The target was a peptidyl-prolyl cis-trans isomerase from Desulfofervidus auxilii, possibly one domain of the full protein; enzymes of this family speed the rotation of peptide bonds that precede proline.

Target sequence: MKVGANTMVEIEYTVTLDSGEVVEGGEQAARYSFIFETGQIFPALERKLKDLEPGDTTEVTLAPVEAFGEIKSELMKKVPLSEFPPGLEIEIGHMYRTVDSRGNPMYFSVKEKDEQEALLDFNHPLAGKTLHFKVLITNVRPATSEELAKASSRCMPNEGCSSCSGCE

The site combined a nonpolar, aromatic surface with a charged rim. Y13, Y32, I41, F42, F68 and F133 of the target formed one greasy patch, and Y107, H124, P125 and L126 lay near it. The strand residues M95 to V99 offered exposed backbone, F84, P85, L88, V79, F108, L120 and F122 gave further nonpolar surface, and K72, K77, D100 and R102 supplied charge. The binder was a 71-residue minibinder with a proline-rich N-terminal loop, a first helix, a long middle loop running beside the target's strand, and a second helix.

Starting binder: GPPPPAPYKGLSLRQLLAIRNANRAFLERGGDESIYRPIEPVTAETFSDADAERVIRELRARYAGKRVRLN

All structures and all effects on binding were computed with a model, and none was measured. Each step was compared with the parent, the best design up to that point.

The first step joined two mutations in the middle loop, R37G/I39V. In the parent, the R37 side chain hydrogen-bonded to the backbone of the target's S82 and E83, while I39 lay against F84, P85, L88 and Y96. Predicted binding was essentially unchanged, and the parent was kept. V39 still met the same four target residues, and the backbone of G37 now hydrogen-bonded to T98, a bond that Y36 had made before. Valine is slightly smaller than isoleucine but equally nonpolar, which probably explains why its contacts survived.

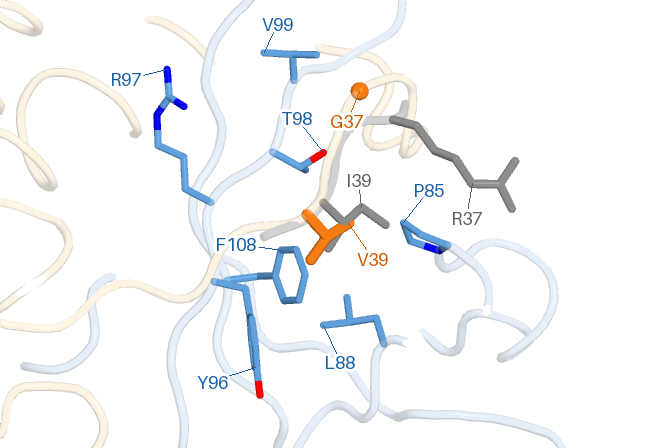
Close-up of R37G/I39V, with the old side chains in gray, the new ones in orange and the target's residues, including P85, L88, Y96 and T98, in blue. Dashes in these pictures mark polar contacts in a single prediction; a bond that most other predictions lack is treated as absent in the text.

The next step tested P5S in the N-terminal loop. P5 sat at the edge of the interface, with only slight contact to the target's I92, G93 and H94. The mutation was predicted to leave binding about where it was, so the parent stayed. S5 made the same slight contacts, and a position that touches so little probably has little to lose.

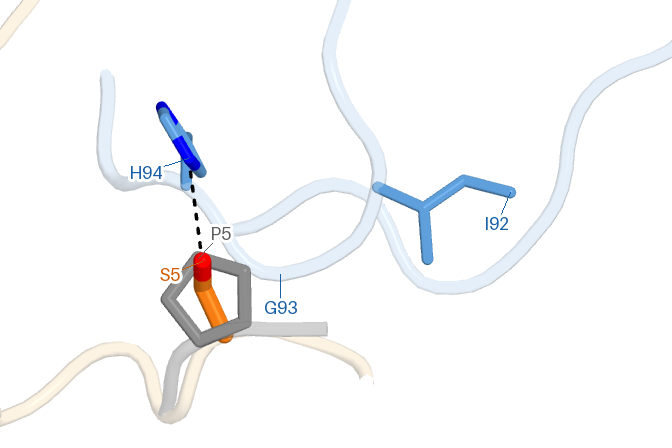
Close-up of P5S beside the target's I92, G93 and H94.

R29S/S34A followed, at the end of the first helix and in the loop after it. R29 stood close to the target's R102, a pairing of like charges, and S34 made only light contact with K77, V99, D100 and M106. The double mutant was predicted to bind better and became the new parent. S29 hydrogen-bonded to R102, and A34 settled against M106 and F122. Relief of the charge repulsion at R102 may have helped, but the two mutations were not separated.

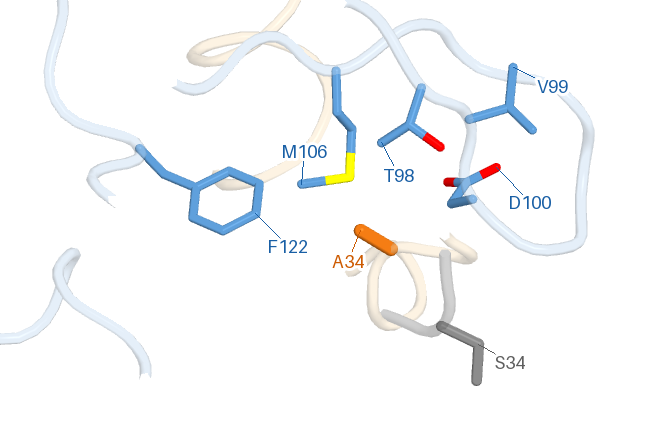
Close-up of S34A, with the old binder laid onto the new pose, near the target's T98, V99, D100, M106 and F122.

Three mutations came together in A6G/I19G/I35N. A6 had slight contact with the target's G93. I19, on the first helix, rested on Y107 and H124. I35, in the middle loop, paired backbone to backbone with V99, gave a further backbone hydrogen bond to T98 and lay against D100 and S101. The predicted effect was strongly negative, and the parent was retained. The model no longer placed the binder reliably, so no new contacts can be described. Loss of two nonpolar side chains, at 19 and 35, is a plausible cause, though their shares are unknown.

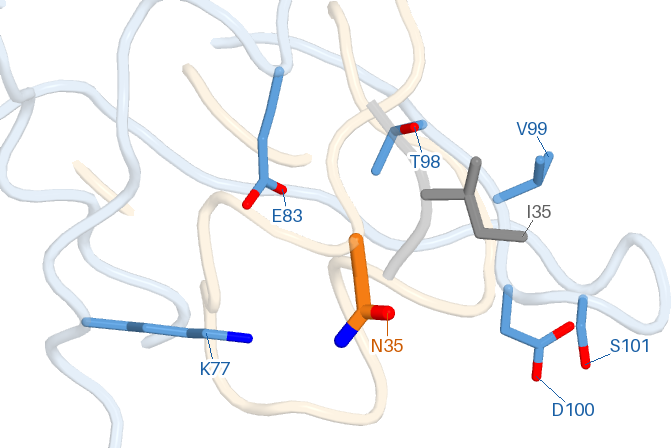
Close-up of I35N, with the variant laid onto the parent's pose, near the target's T98, V99, D100 and S101.

Y36L was a single mutation in the same loop. Y36 reached into a nonpolar part of the target, touching V79, E83, F84, F108, L120 and F122. Predicted affinity fell, and Y36 was kept. L36 still met V79, F84, F108 and L120 but lost E83 and F122. Leucine is nonpolar too, so the result suggests that the larger aromatic ring suited this pocket better.

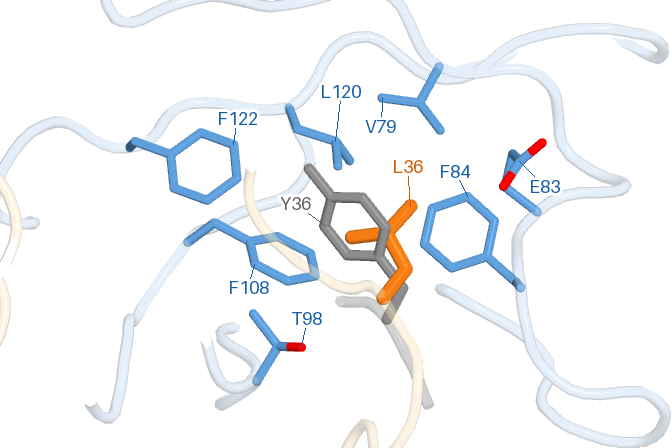
Close-up of Y36L, with the target's V79, E83, F84, F108, L120 and F122.

F26R/L27E/N71L changed two neighbors on the first helix and the C-terminal residue. F26 lay against the target's D100 and M106, L27 against L75, and N71 had no steady contact. The trio was predicted to boost binding and became the parent. R26 formed a salt bridge with D100 while still touching M106, E27 formed one with K72, and L71 reached Q40, I41 and F42. The N23 side chain lost its hydrogen bonds to the backbone of Y107 and F122. Opposite charges facing D100 and K72 are a likely source of the gain, although this step alone could not rank the three changes.

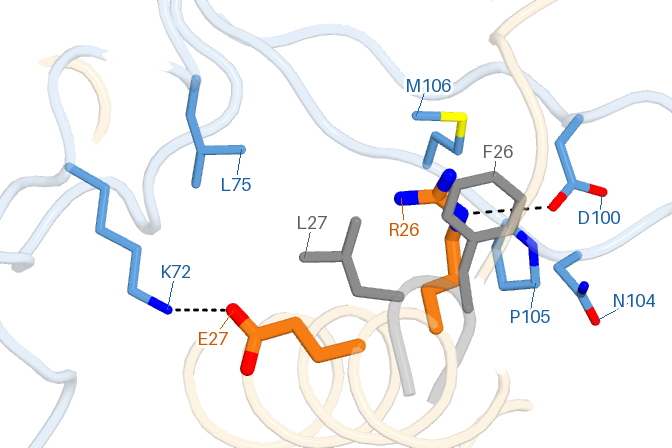
Close-up of F26R/L27E, with the target's K72, L75, D100, N104 and M106.

Y8H/R14Y/I35S spread its mutations over three regions. Y8, in the N-terminal loop, contacted the target's L17, E21, V23, P125 and L126 and hydrogen-bonded to E21. R14, on the first helix, lay along Y32, and I35 kept its backbone pairing with V99 and its contact with S101. Predicted binding was greatly reduced, and none of the three was carried forward. Again the model gave no dependable placement. As with asparagine earlier, a small polar side chain had replaced I35, which may have contributed, but the changes at Y8 and R14 could equally be to blame.

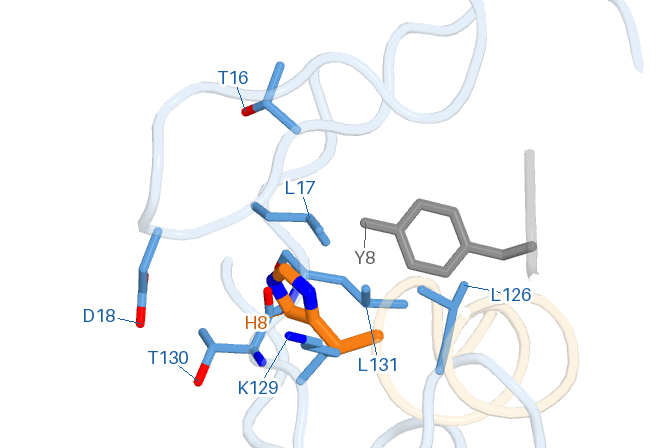
Close-up of Y8H, with the variant laid onto the parent's pose, near the target's L17, D18, L126 and K129.

I39V returned in the next step, now as I39V/R60L/L71N. I39 touched the target's F84, P85, L88, Y96 and F108. R60, on the second helix, had only loose contact around T38 to Q40 and A151, and L71 rested on Q40, I41 and F42. No clear change in binding was predicted, and the parent remained. V39 kept P85, L88 and Y96, while L60 and N71 had no steady contact with the target. L13 gained contact with F42, which might have offset part of the loss. The result left the value of L71 in doubt.

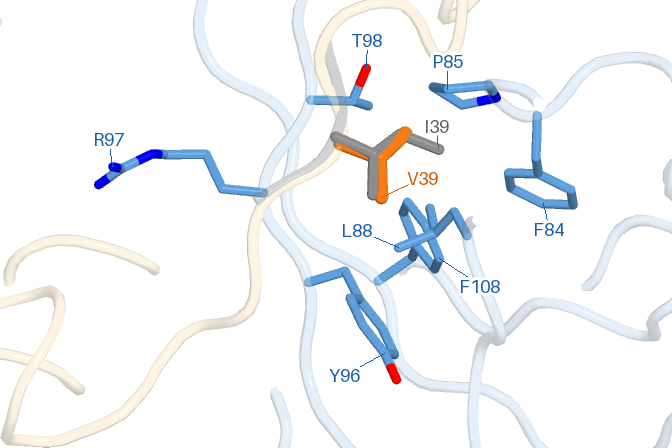
Close-up of I39V, with the target's F84, P85, L88, Y96 and F108.

In I19L/I35R/V42W, I19 again rested on the target's Y107 and H124, and I35 on V99 and S101. V42 paired backbone to backbone with M95 and touched M95, Y96, R97 and Y107. The triple mutant was predicted to bind far worse, and the parent stood. Yet many contacts were preserved: W42 kept all of V42's, R35 kept the pairing with V99, and L19 exchanged H124 for P125. Elsewhere, A22 lost Y107 and the binder's R14 came close to the target's R154, a like charge. These contacts do not account for so large a drop, though a charged side chain at 35 may again have been unfavorable.

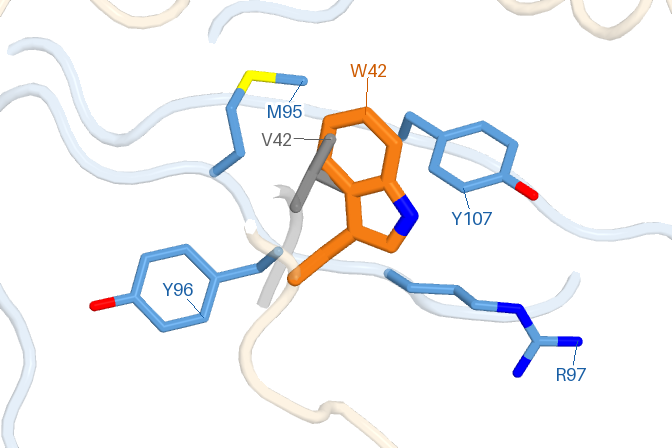
Close-up of V42W, with the target's M95, Y96, R97 and Y107.

A34L tested a larger nonpolar side chain where alanine had been introduced. A34 lay against the target's M106 and F122. The predicted effect was close to neutral, and A34 was kept. L34 touched T98 and M106 instead, and the backbone hydrogen bond from P38 to T98 disappeared. The added bulk probably exchanged one set of contacts for another without a net benefit.

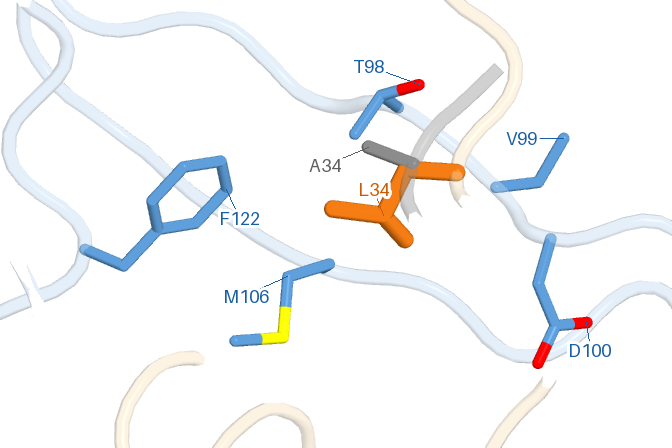
Close-up of A34L, with the target's T98, V99, D100, M106 and F122.

R20W/A22Y/R37I placed larger or more nonpolar side chains at three positions. R20 lay on the target's F68, A22 on Y107 and R37 on P85. Together they were predicted to diminish binding, so the parent was not replaced. W20 added H124, Y22 added P105, and I37 stayed on P85. However, R26 no longer touched N104, R62 lost its hydrogen bond to N104, and L71 lost I41. The lost polar contact at N104 may have outweighed the extra aromatic surface, but no single mutation can be held responsible.

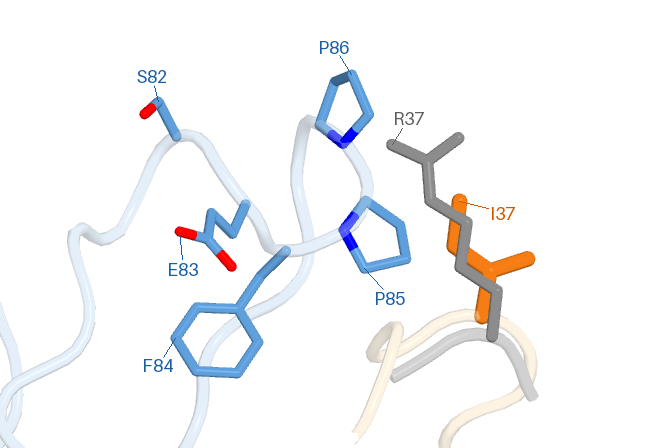
Close-up of R37I, with the target's S82, E83, F84, P85 and P86.

G65D was a single mutation in the loop after the second helix, where G65 had no steady contact with the target. Predicted affinity rose, and D65 was carried into a new parent. D65 came only loosely near R154, whose opposite charge may have been mildly attractive. R20 and R60 also gained side-chain hydrogen bonds to the backbone of F68 and A151, respectively, and F47 met Y107, but R26 lost N104. The contacts explain the improvement only in part.

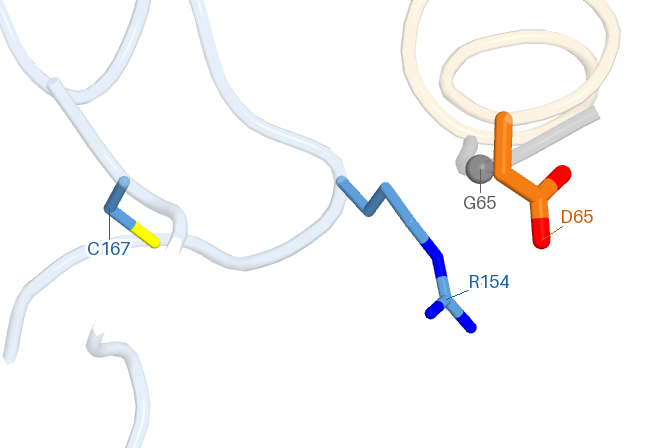
Close-up of G65D, with the target's R154 and C167.

Y36F/P38A went back to the middle loop. Y36 filled the pocket of V79, F84, F108, L120 and F122, and the backbones of both Y36 and P38 hydrogen-bonded to the target's T98. Predicted binding was about the same, and the parent was retained. F36 held every nonpolar contact and added E83. A38 sat only lightly near R97 and T98, while the backbone of I35 took up a hydrogen bond to T98. Since phenylalanine keeps the ring that leucine lacks, the ring appears to matter more here than the hydroxyl.

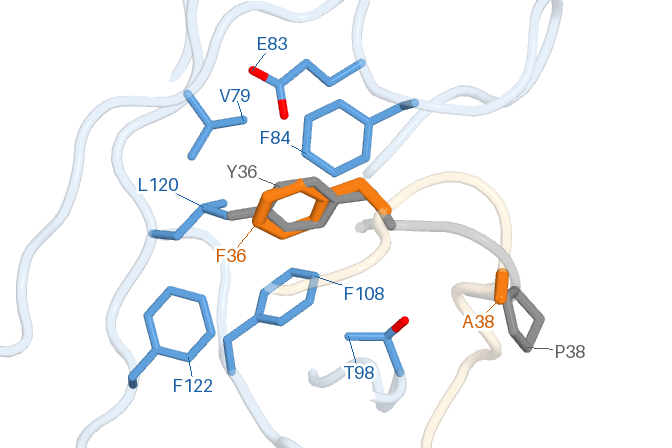
Close-up of Y36F/P38A, with the target's V79, F84, T98, F108, L120 and F122.

L17E/E33T paired a change on the first helix with one in the loop that follows it. L17 was buried among the target's Y32, I41, F42 and F68, and E33 formed a salt bridge with K77. The predicted effect was strongly negative, and both original residues stayed. E17 had no steady contact, T33 touched F122 in place of the salt bridge, and L13 lost Y32 and I41. A negative charge is poorly suited to a greasy patch, which probably weighed heavily, though the loss of the K77 salt bridge may have added to it.

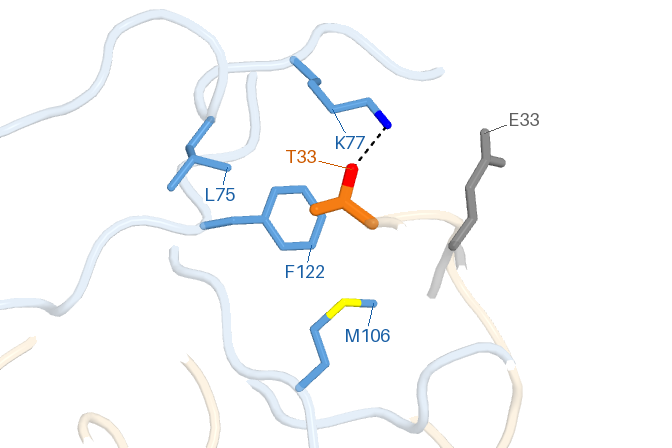
Close-up of E33T, with the target's L75, K77, M106 and F122.

P7A/R62L joined the N-terminal loop and the second helix. P7 lay against the target's M95, S109 and P125. R62 hydrogen-bonded to N104 despite standing near the like-charged R102. The pair was predicted to bind worse, and the parent was kept. A7 touched its surroundings only faintly, and L62 had no steady contact. Alanine's smaller surface and the missing hydrogen bond to N104 are both reasonable explanations.

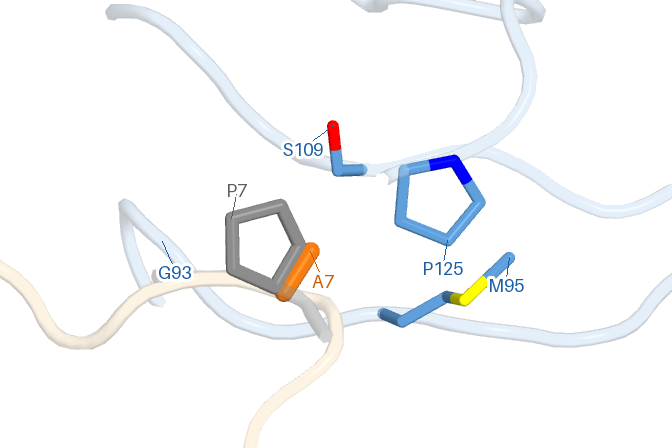
Close-up of P7A, with the target's G93, M95, S109 and P125.

P7 changed again in P7K/L13G. It still rested on the target's M95, S109 and P125, while L13, on the first helix, was surrounded by Y13, Y32, I41 and F133 and made a backbone hydrogen bond to E24. A large loss of affinity was predicted, and neither mutation was adopted. The binder shifted in its modelled position: K7 had little more than a brush with V23, G13 only a light touch on E24, and Y8 lost its hydrogen bond to E21. Glycine has no side chain to fill the patch L13 had occupied, a likely part of the loss.

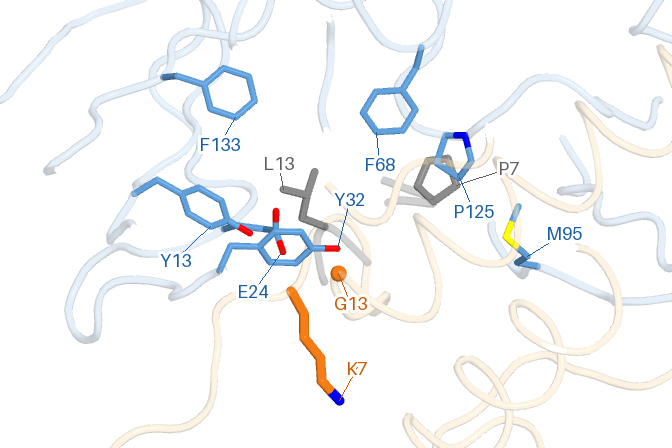
Close-up of P7K/L13G, with the target's Y13, E24, Y32, M95, P125 and F133.

R26F tested position 26 alone. R26 formed its salt bridge with the target's D100 and touched M106. Binding was predicted to be reduced, so R26 remained. F26 kept M106 but could not replace the salt bridge, and P5 lost its contact with G93. This comparison supports a real share for R26 in the earlier gain, most simply through its charge opposite D100.

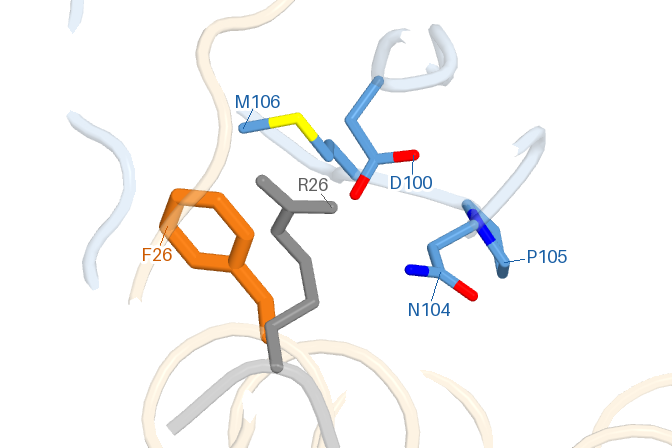
Close-up of R26F, with the target's D100, N104, P105 and M106.

The best design overall was therefore the parent that carried R29S/S34A, F26R/L27E/N71L and G65D. It was predicted to bind far better than the starting binder, with a confidently modelled interface.

Final binder: GPPPPAPYKGLSLRQLLAIRNANRAREESGGDEAIYRPIEPVTAETFSDADAERVIRELRARYADKRVRLL

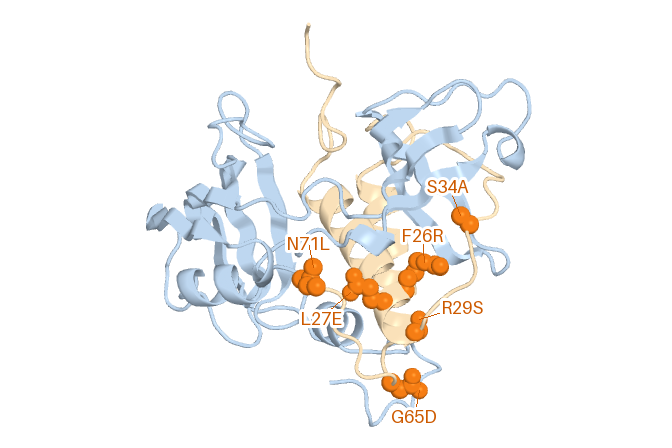
The whole final complex, with the target in pale blue, the binder in pale orange and the side chains that differ from the start shown as orange spheres.

Taken together, the predictions favor a binder that fills the target's greasy patches and matches the charges around them. On the first helix, L13 and L17 should stay nonpolar and large enough to cover Y13, Y32, I41, F42, F68 and F133; glycine at 13 and glutamate at 17 each appeared in a much weaker design, though always beside another mutation. Position 36 calls for an aromatic ring among V79, F84, F108, L120 and F122. Position 39 needs a nonpolar side chain, and valine seemed to serve about as well as isoleucine. Position 35 is best left as isoleucine: asparagine, serine and arginine all accompanied large predicted losses, but never alone. P7 also seems worth keeping against M95, S109 and P125, with the same reservation.

Around the rim, a positive side chain at 26 suits D100, the clearest charge lesson because it was tested alone. Glutamates at 27 and 33 fit K72 and K77, though neither was isolated. A positive charge at 29, facing R102, is probably best avoided, and small nonpolar residues are adequate at 34. D65 is favored, for reasons the contacts only partly show. Positions with slight contact, such as P5, appear free to vary. The main things to avoid are charge in the greasy patch, loss of nonpolar bulk there, and like charges set face to face.